Nanobody mutations against a Haliscomenobacter sorting domain

A tryptophan sits on a strand of the target, a secretion system C-terminal sorting domain-containing protein from Haliscomenobacter. The binding site spans this strand, other strands and nearby loops, and the binder is a 126-residue nanobody. All structures and outcomes here are model predictions, so experiments might tell a different story.

Target sequence: MELGEIYILTEERTAVLDVKSDKPQRVSLIVQDKLGTPCFEQQINLEKGSQTLQFPVEGLKPGSYFVWLHYGNLTKMVSFKVNTSKPLKPEPKKNFLLNVKFFSW

Starting binder: QVQLVESGGGLVQAGDSLRLSCAASGRTSSIIYMAWFRQAPGKEREFVAAIDWDGSDTYYADSVRGRFTISKDNAKNTVNLRMNSLKSEDTAIYYCAAMSLGDSSSSSGSLPILYWGQGTQVTVSS

The predicted pose of the binder on its target:
Amino acid sequence: MELGEIYILTEERTAVLDVKSDKPQRVSLIVQDKLGTPCFEQQINLEKGSQTLQFPVEGLKPGSYFVWLHYGNLTKMVSFKVNTSKPLKPEPKKNFLLNVKFFSW
Amino acid sequence: QVQLVESGGGLVQAGDSLRLSCAASGRTSSIIYMAWFRQAPGKEREFVAAIDWDGSDTYYADSVRGRFTISKDNAKNTVNLRMNSLKSEDTAIYYCAAMSLGDSSSSSGSLPILYWGQGTQVTVSS
């Protein structure tokens, strides 16, 4: 499993993460703030090869975050920043089996 | 339910080394990673290092990369942080954390649970 860097599509309020998987597999994508608090989790079915994952960043306060991808007994992490946003209620995306919940402290 | 117990903190001089340990007990089969965070007086808690449950991948904050090493003991559900070349700015309470997935078959609405230890003080004098 190889992870690219995360970048933000500011107008869509969406984070983008490129991944390359060596096989079809189910992964958990977990977003965690810089203090360690989990913000949301979603499960994604990956295909073999290169893919682009998207997840909403609406409702995340400005700051640094970690994204963990958990697959089997392995985990990969990348970090990203949200530069400016006000909290919004999360909206699930149907096309990606996303069910996103946002937590605030 | 996961319980985390840190040990190995203390008072040391700048340039010294120190080794922290964190023992996990309870329902450890659902742990996906373990990590160290720290909180200095008057500052927010910050990430230090993490290791996946398998022990194959490690991650470090830029401020400690090259000086600190996180590792996992094969037999004991124990994670260690070896801290070399300590500086006064490393003074903090160091917390062990473990992230555990709940039952992943139950609901897409369940968040992972982050368990915390009670912390161990590291003080670096100049």
């Amino acid at each position: 499993m190889e992870l690219g860097e995360i970048y933000i599509l500011t107008e869509e309020r969406t984070a983008v993460l490129d991944v390359k998987s060596d096989k079809p597999q189910r992964v958990s994508l977990i977003v965690q703030d810089k203090l360690g608090t989990p913000c949301f989790e979603q499960q994604i079915n990956l295909e073999k090869g290169s893919q682009t994952l998207q997840f909403p960043v609406e409702g995340l306060k400005p700051g640094s975050y970690f994204v963990w991808l958990h697959y089997g007994n392995l985990t990969k992490m990348v970090s990203f920043k949200v530069n400016t946003s006000k909290p919004l209620k999360p909206e699930p995306k149907k096309n990606f089996l996303l069910n996103v919940k946002f937590f605030s402290w | 339910q996961v319980q985390l117990v840190e040990s190995g903190g203390g008072l040391v001089q700048a340039g010294d080394s120190l080794r922290l340990s964190c023992a996990a007990s309870g329902r450890t089969s659902s742990i996906i990673y373990m990590a160290w965070f720290r909180q200095a007086p008057g500052k927010e808690r910050e990430f230090v290092a993490a290791i996946d449950w398998d022990g194959s991948d490690t991650y470090y904050a830029d401020s400690v990369r090259g000086r600190f090493t996180i590792s996992k003991d094969n037999a004991k559900n124990t994670v260690n942080l070896r801290m070399n070349s300590l500086k006064s700015e490393d003074t903090a309470i160091y917390y062990c954390a473990a992230m555990s997935l709940g039952d992943s078959s139950s609901s897409s609405g369940s968040l992972p649970i982050l368990y915390w230890g009670q912390g161990t003080q590291v003080t670096v004098s100049s």

Residues are numbered sequentially along each chain, without an antibody numbering scheme. Each variant is made from the best design so far and compared with it.

The binder's I32, in CDR1, rests against target H70 and makes a backbone hydrogen bond to T75. What does I32L do to the interaction? It is predicted to loosen it. The variant cannot be placed reliably on the target, but isoleucine's branching near the backbone may suit this spot better.

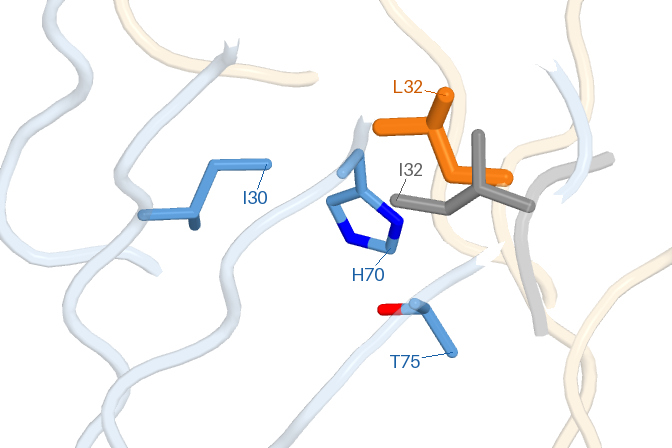
I32L near target I30, H70 and T75, with the old side chain gray, the new one orange and target residues blue. Each close-up shows one of several predicted models, with close polar atoms joined by dashes; the description keeps to bonds found in a majority of the models.

Also in CDR1, Y33 hydrogen-bonds to target Q32 and lies against the tryptophan, W68. How does binding compare after Y33L? It is predicted to be far worse. The binding position becomes uncertain, perhaps because leucine has neither an aromatic ring nor a hydroxyl.

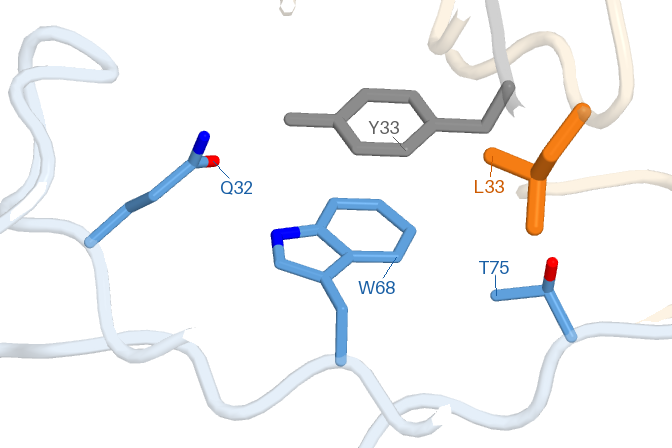
Y33L near target Q32, W68 and T75.

S108, in CDR3, has no lasting contact with the target. Is S108T an upgrade? No, it is a sideways move in predicted binding. Threonine also finds no steady partner, although binder L111 gains contact with target P38.

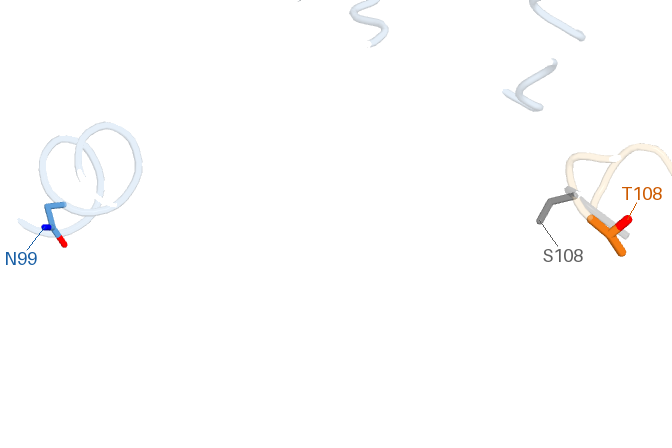
S108T near target N99.

L114, in CDR3, leans on target loop residues G36 and P38. What does L114Q do to the interaction? It tightens the modelled interaction and is carried forward. Glutamine keeps the P38 contact and hydrogen-bonds to the G36 backbone, while binder W116 settles against G36. Glycine leaves its backbone accessible, which probably rewards a polar partner.

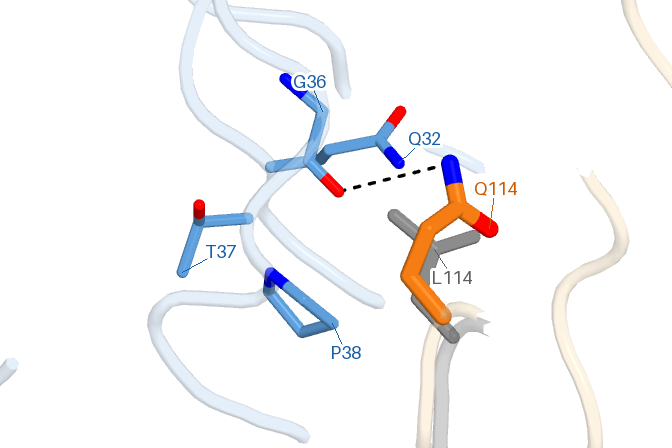
L114Q near target Q32, G36, T37 and P38.

P112, in CDR3, sits against target I30 and E41. How does the binder fare with P112L? It is expected to bind far worse. No dependable arrangement of the complex emerges. Proline's compact, rigid ring may hold the loop in a shape that fits the target.

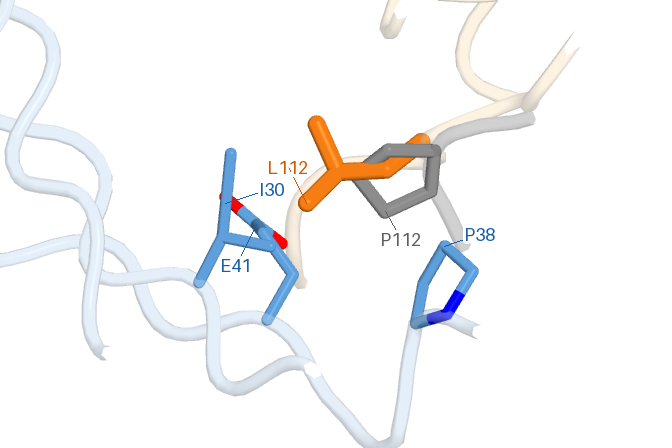
P112L, overlaid on the earlier design's pose, near target I30, P38 and E41.

Y59, in CDR2, contacts target W68, K76 and M77 and hydrogen-bonds to the backbone of T75 and M77. Is Y59M an upgrade? No, it is a large predicted downgrade. Its placement is uncertain, but a flexible methionine probably cannot replace a flat ring with a polar tip.

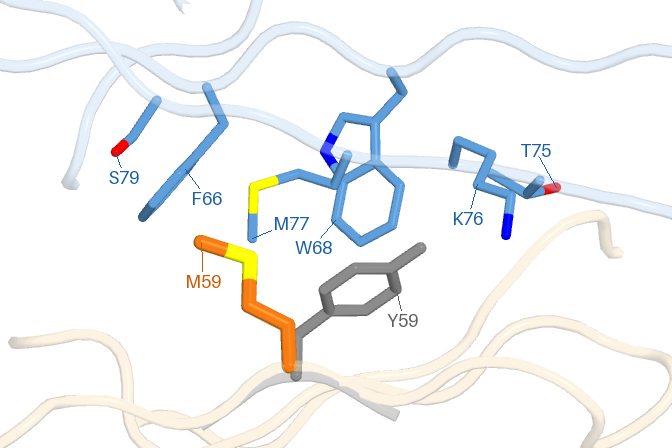
Y59M, overlaid on the earlier design's pose, near target F66, W68, T75, K76, M77 and S79.

What does Y59F, which removes only the hydroxyl of that same tyrosine, do to the interaction? It loosens the computed interaction, though less than methionine does. The ring still meets target W68, K76 and M77, but the hydrogen bonds disappear. Ring and hydroxyl both seem to contribute.

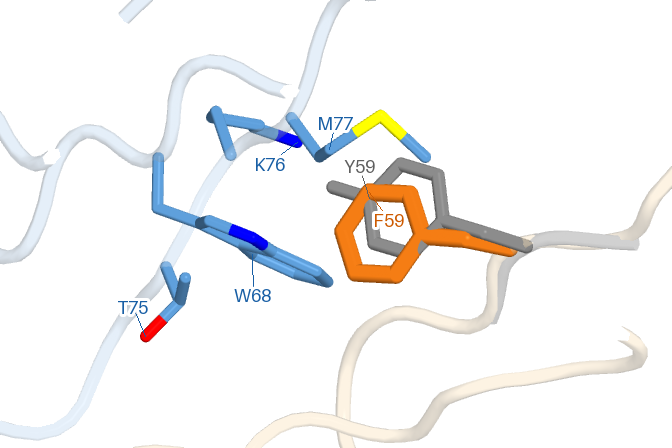
Y59F near target W68, T75, K76 and M77.

Binder Y33 touches target Q32 and W68, and binder P112 touches target I30 and E41. How does binding compare with Y33K and P112V together? It is predicted to be far worse. The model gives no trustworthy complex, and the loss cannot be assigned to either mutation alone.

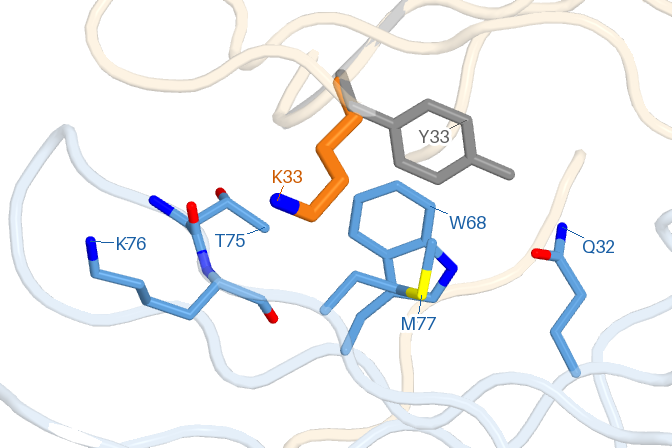
Y33K, overlaid on the earlier design's pose, near target Q32, W68, T75, K76 and M77.

D52, in CDR2, rests against target T75. Is D52S an upgrade? Yes, it is a predicted upgrade, and it joins L114Q in the best design so far. Serine only grazes T75, so the contacts do not explain the gain. Possibly it helps to remove a charge that has no salt-bridge partner on the target.

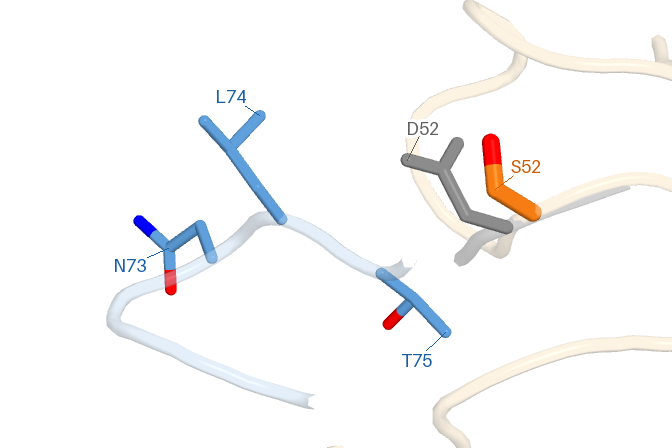
D52S near target N73, L74 and T75.

G109, in CDR3, just brushes target E41. What does G109N do to the interaction? Nothing notable; the predicted interaction holds, and the mutation is not kept. Asparagine hydrogen-bonds to target K101, but such a bond may do little more than replace one with water.

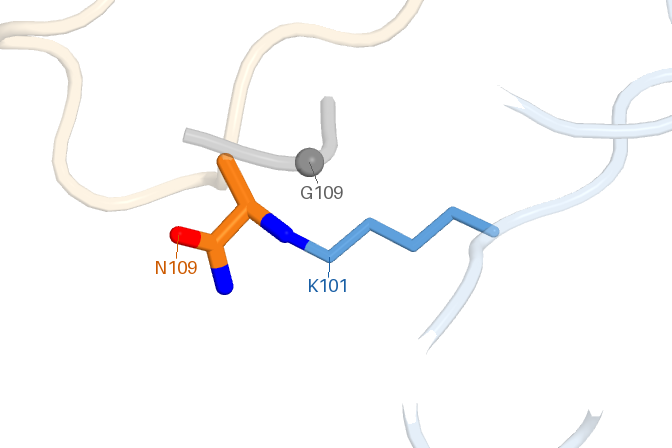
G109N near target K101, with the old binder overlaid on the new pose.

Binder Y33 meets target Q32 and W68, while M99, in CDR3, lies against target I30, Q32 and P38. How does the binder fare with Y33G and M99L? It is expected to bind worse. Glycine hardly reaches W68, leucine contacts W68 instead of methionine's partners, and binder Y59 loses that ring. Binder A50 and S52 gain contact with target M77 and T75, respectively. This repacking may partly offset the missing tyrosine, but the two mutations' effects cannot be separated.

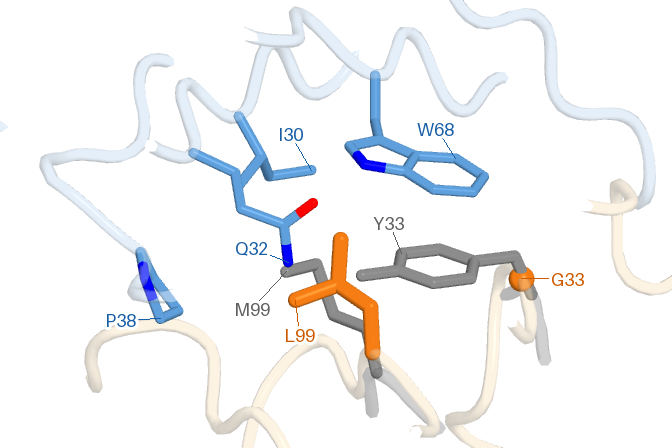
M99L and Y33G near target I30, Q32, P38 and W68.

A50, in CDR2, sits against target W68. Is A50Y an upgrade? No, it is a large downgrade in computed binding. Tyrosine touches W68 and M77 and hydrogen-bonds to the T75 backbone. However, binder Y59 loses W68, and framework residues F37 and E44 no longer nestle against target L35. The bulky ring probably crowds the interface out of alignment.

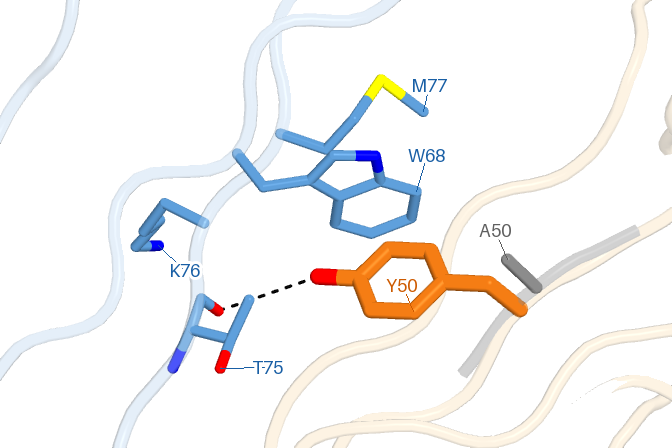
A50Y near target W68, T75, K76 and M77.

Binder Y33 still pairs with target Q32 and W68. What does Y33R do to the interaction? It is predicted to loosen it greatly. Arginine lies against W68 but makes no hydrogen bond to Q32. Reaching the tryptophan seems insufficient, and a charge may be costly here.

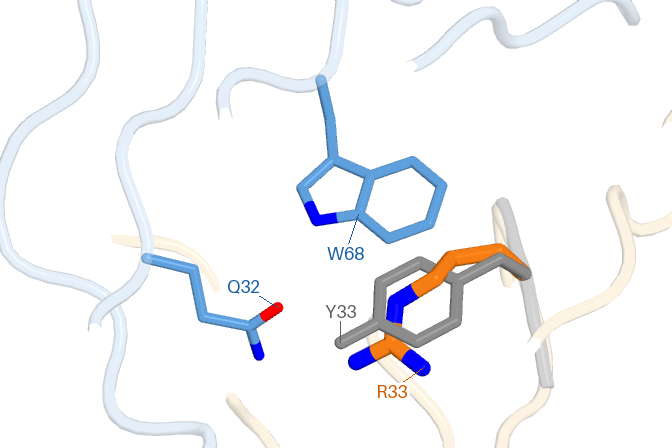
Y33R near target Q32 and W68.

In the best design so far, Y59 contacts target W68 and M77 and hydrogen-bonds to the M77 backbone. How does binding compare after Y59L? It is modelled as far worse. Leucine touches target F66 and M77, losing W68 and the hydrogen bond. Binder D54 and D57 find new contacts, but D57 loses its salt bridge to target K76, and binder Q114 its bond to target G36. The tyrosine probably helps position the wider interface.

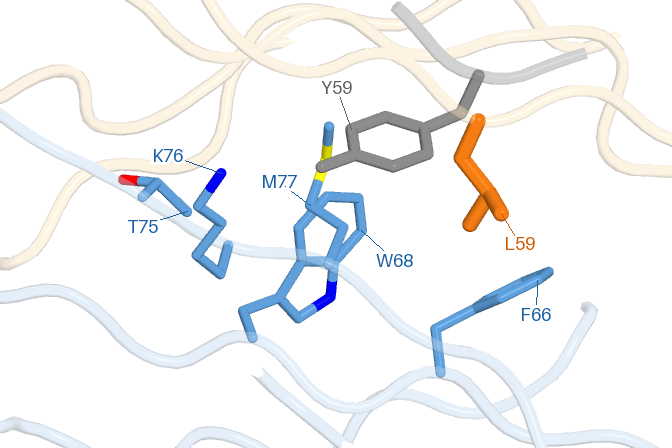
Y59L near target F66, W68, T75, K76 and M77.

Binder M99 lies against target I30, Q32 and P38, and binder G109 skims target E41. Are M99S and G109W together an upgrade? No, they are a large predicted downgrade. The binding position is unresolved. Lost hydrophobic contact at 99, added bulk at 109 or both could be responsible.

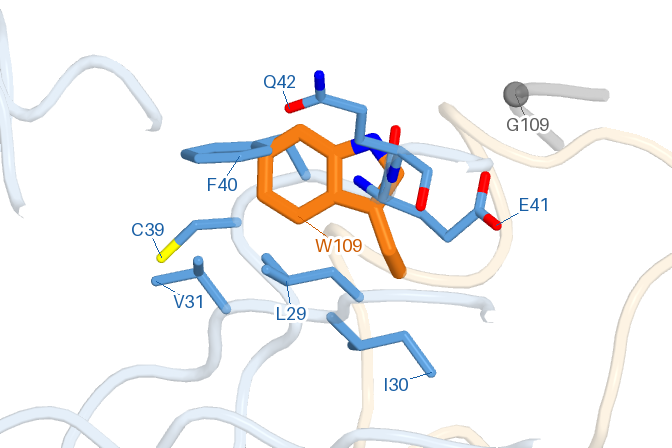
G109W, overlaid on the earlier design's pose, near target L29, I30, V31, C39, F40, E41 and Q42.

With binder Y59 still against target W68 and bonded to the M77 backbone, what does Y59V do to the interaction? It sharply loosens the predicted interaction. Valine touches only M77, and binder E44 loses contact with target L35. Valine is probably too short to span the patch, and its side chain cannot hydrogen-bond.

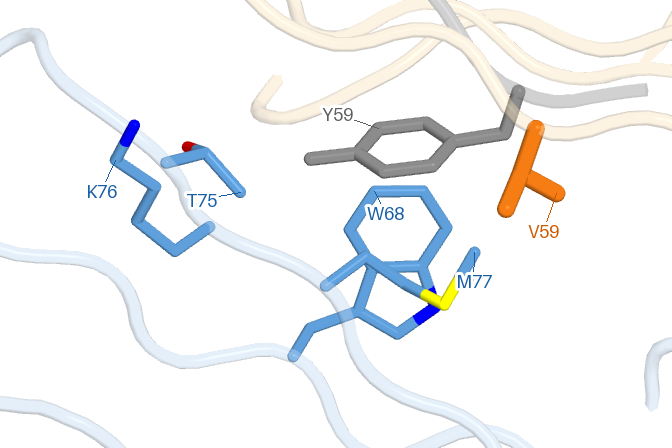
Y59V near target W68, T75, K76 and M77.

D57, in CDR2, forms a salt bridge with target K76, and L111, in CDR3, touches target P38 and F40. How does the binder fare with D57E and L111I? It is expected to bind better, and both are kept. The longer glutamate retains the salt bridge and also lies against K76, while isoleucine switches to target F103. Binder S52, L101 and P112 gain contact with target T75, I30 and P38, respectively. Closer packing may explain the gain, but neither mutation is tested alone.

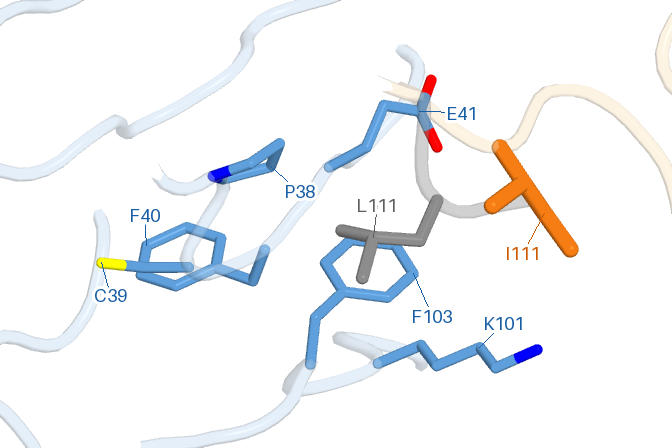
L111I near target P38, C39, F40, E41, K101 and F103.

Binder S108 now lightly touches target K101. Is S108Y an upgrade? No, it is a sideways move in predicted binding and is not kept. Tyrosine finds no lasting partner, and binder I111 and P112 lose contact with target F103, which suggests that those contacts are not essential.

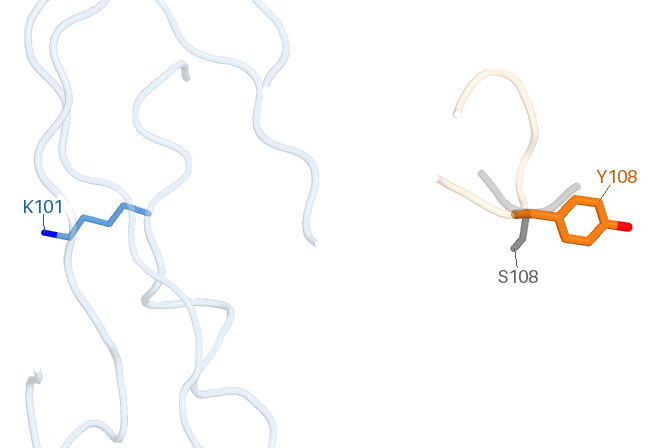
S108Y near target K101.

The best design overall carries D52S, D57E, L111I and L114Q. It is predicted to bind far better than the starting design, and its interface is modelled with confidence.

Final binder: QVQLVESGGGLVQAGDSLRLSCAASGRTSSIIYMAWFRQAPGKEREFVAAISWDGSETYYADSVRGRFTISKDNAKNTVNLRMNSLKSEDTAIYYCAAMSLGDSSSSSGSIPIQYWGQGTQVTVSS

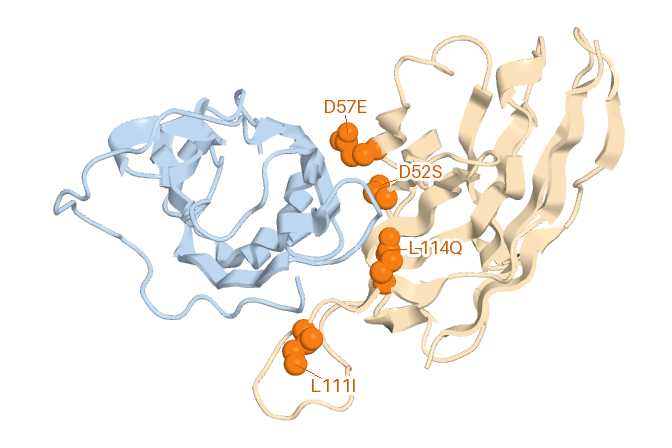
The final complex, with the target pale blue, the binder pale orange and side chains that differ from the start as orange spheres.

The predictions favor a binder that surrounds target W68 with tyrosines at 33 and 59 and a small alanine at 50. The tyrosines also supply hydrogen bonds, to target Q32 and the M77 backbone. They favor keeping binder I32 against target H70, P112 against target I30 and P38, and probably M99, which is only ever changed alongside another residue. Framework residues F37, E44, R45 and F47 engage target K34, L35, G36 and F66, but their importance is untested.

Elsewhere, the predictions favor glutamine at binder position 114 for the target's G36 backbone, serine over aspartate at 52 and, as a pair, glutamate at 57 for target K76 with isoleucine at 111. Changes at 108 and asparagine at 109 bring no expected benefit. What the predictions argue against most is putting an aliphatic or charged side chain in place of either tyrosine, adding bulk at 50, or exchanging the proline at 112 for leucine.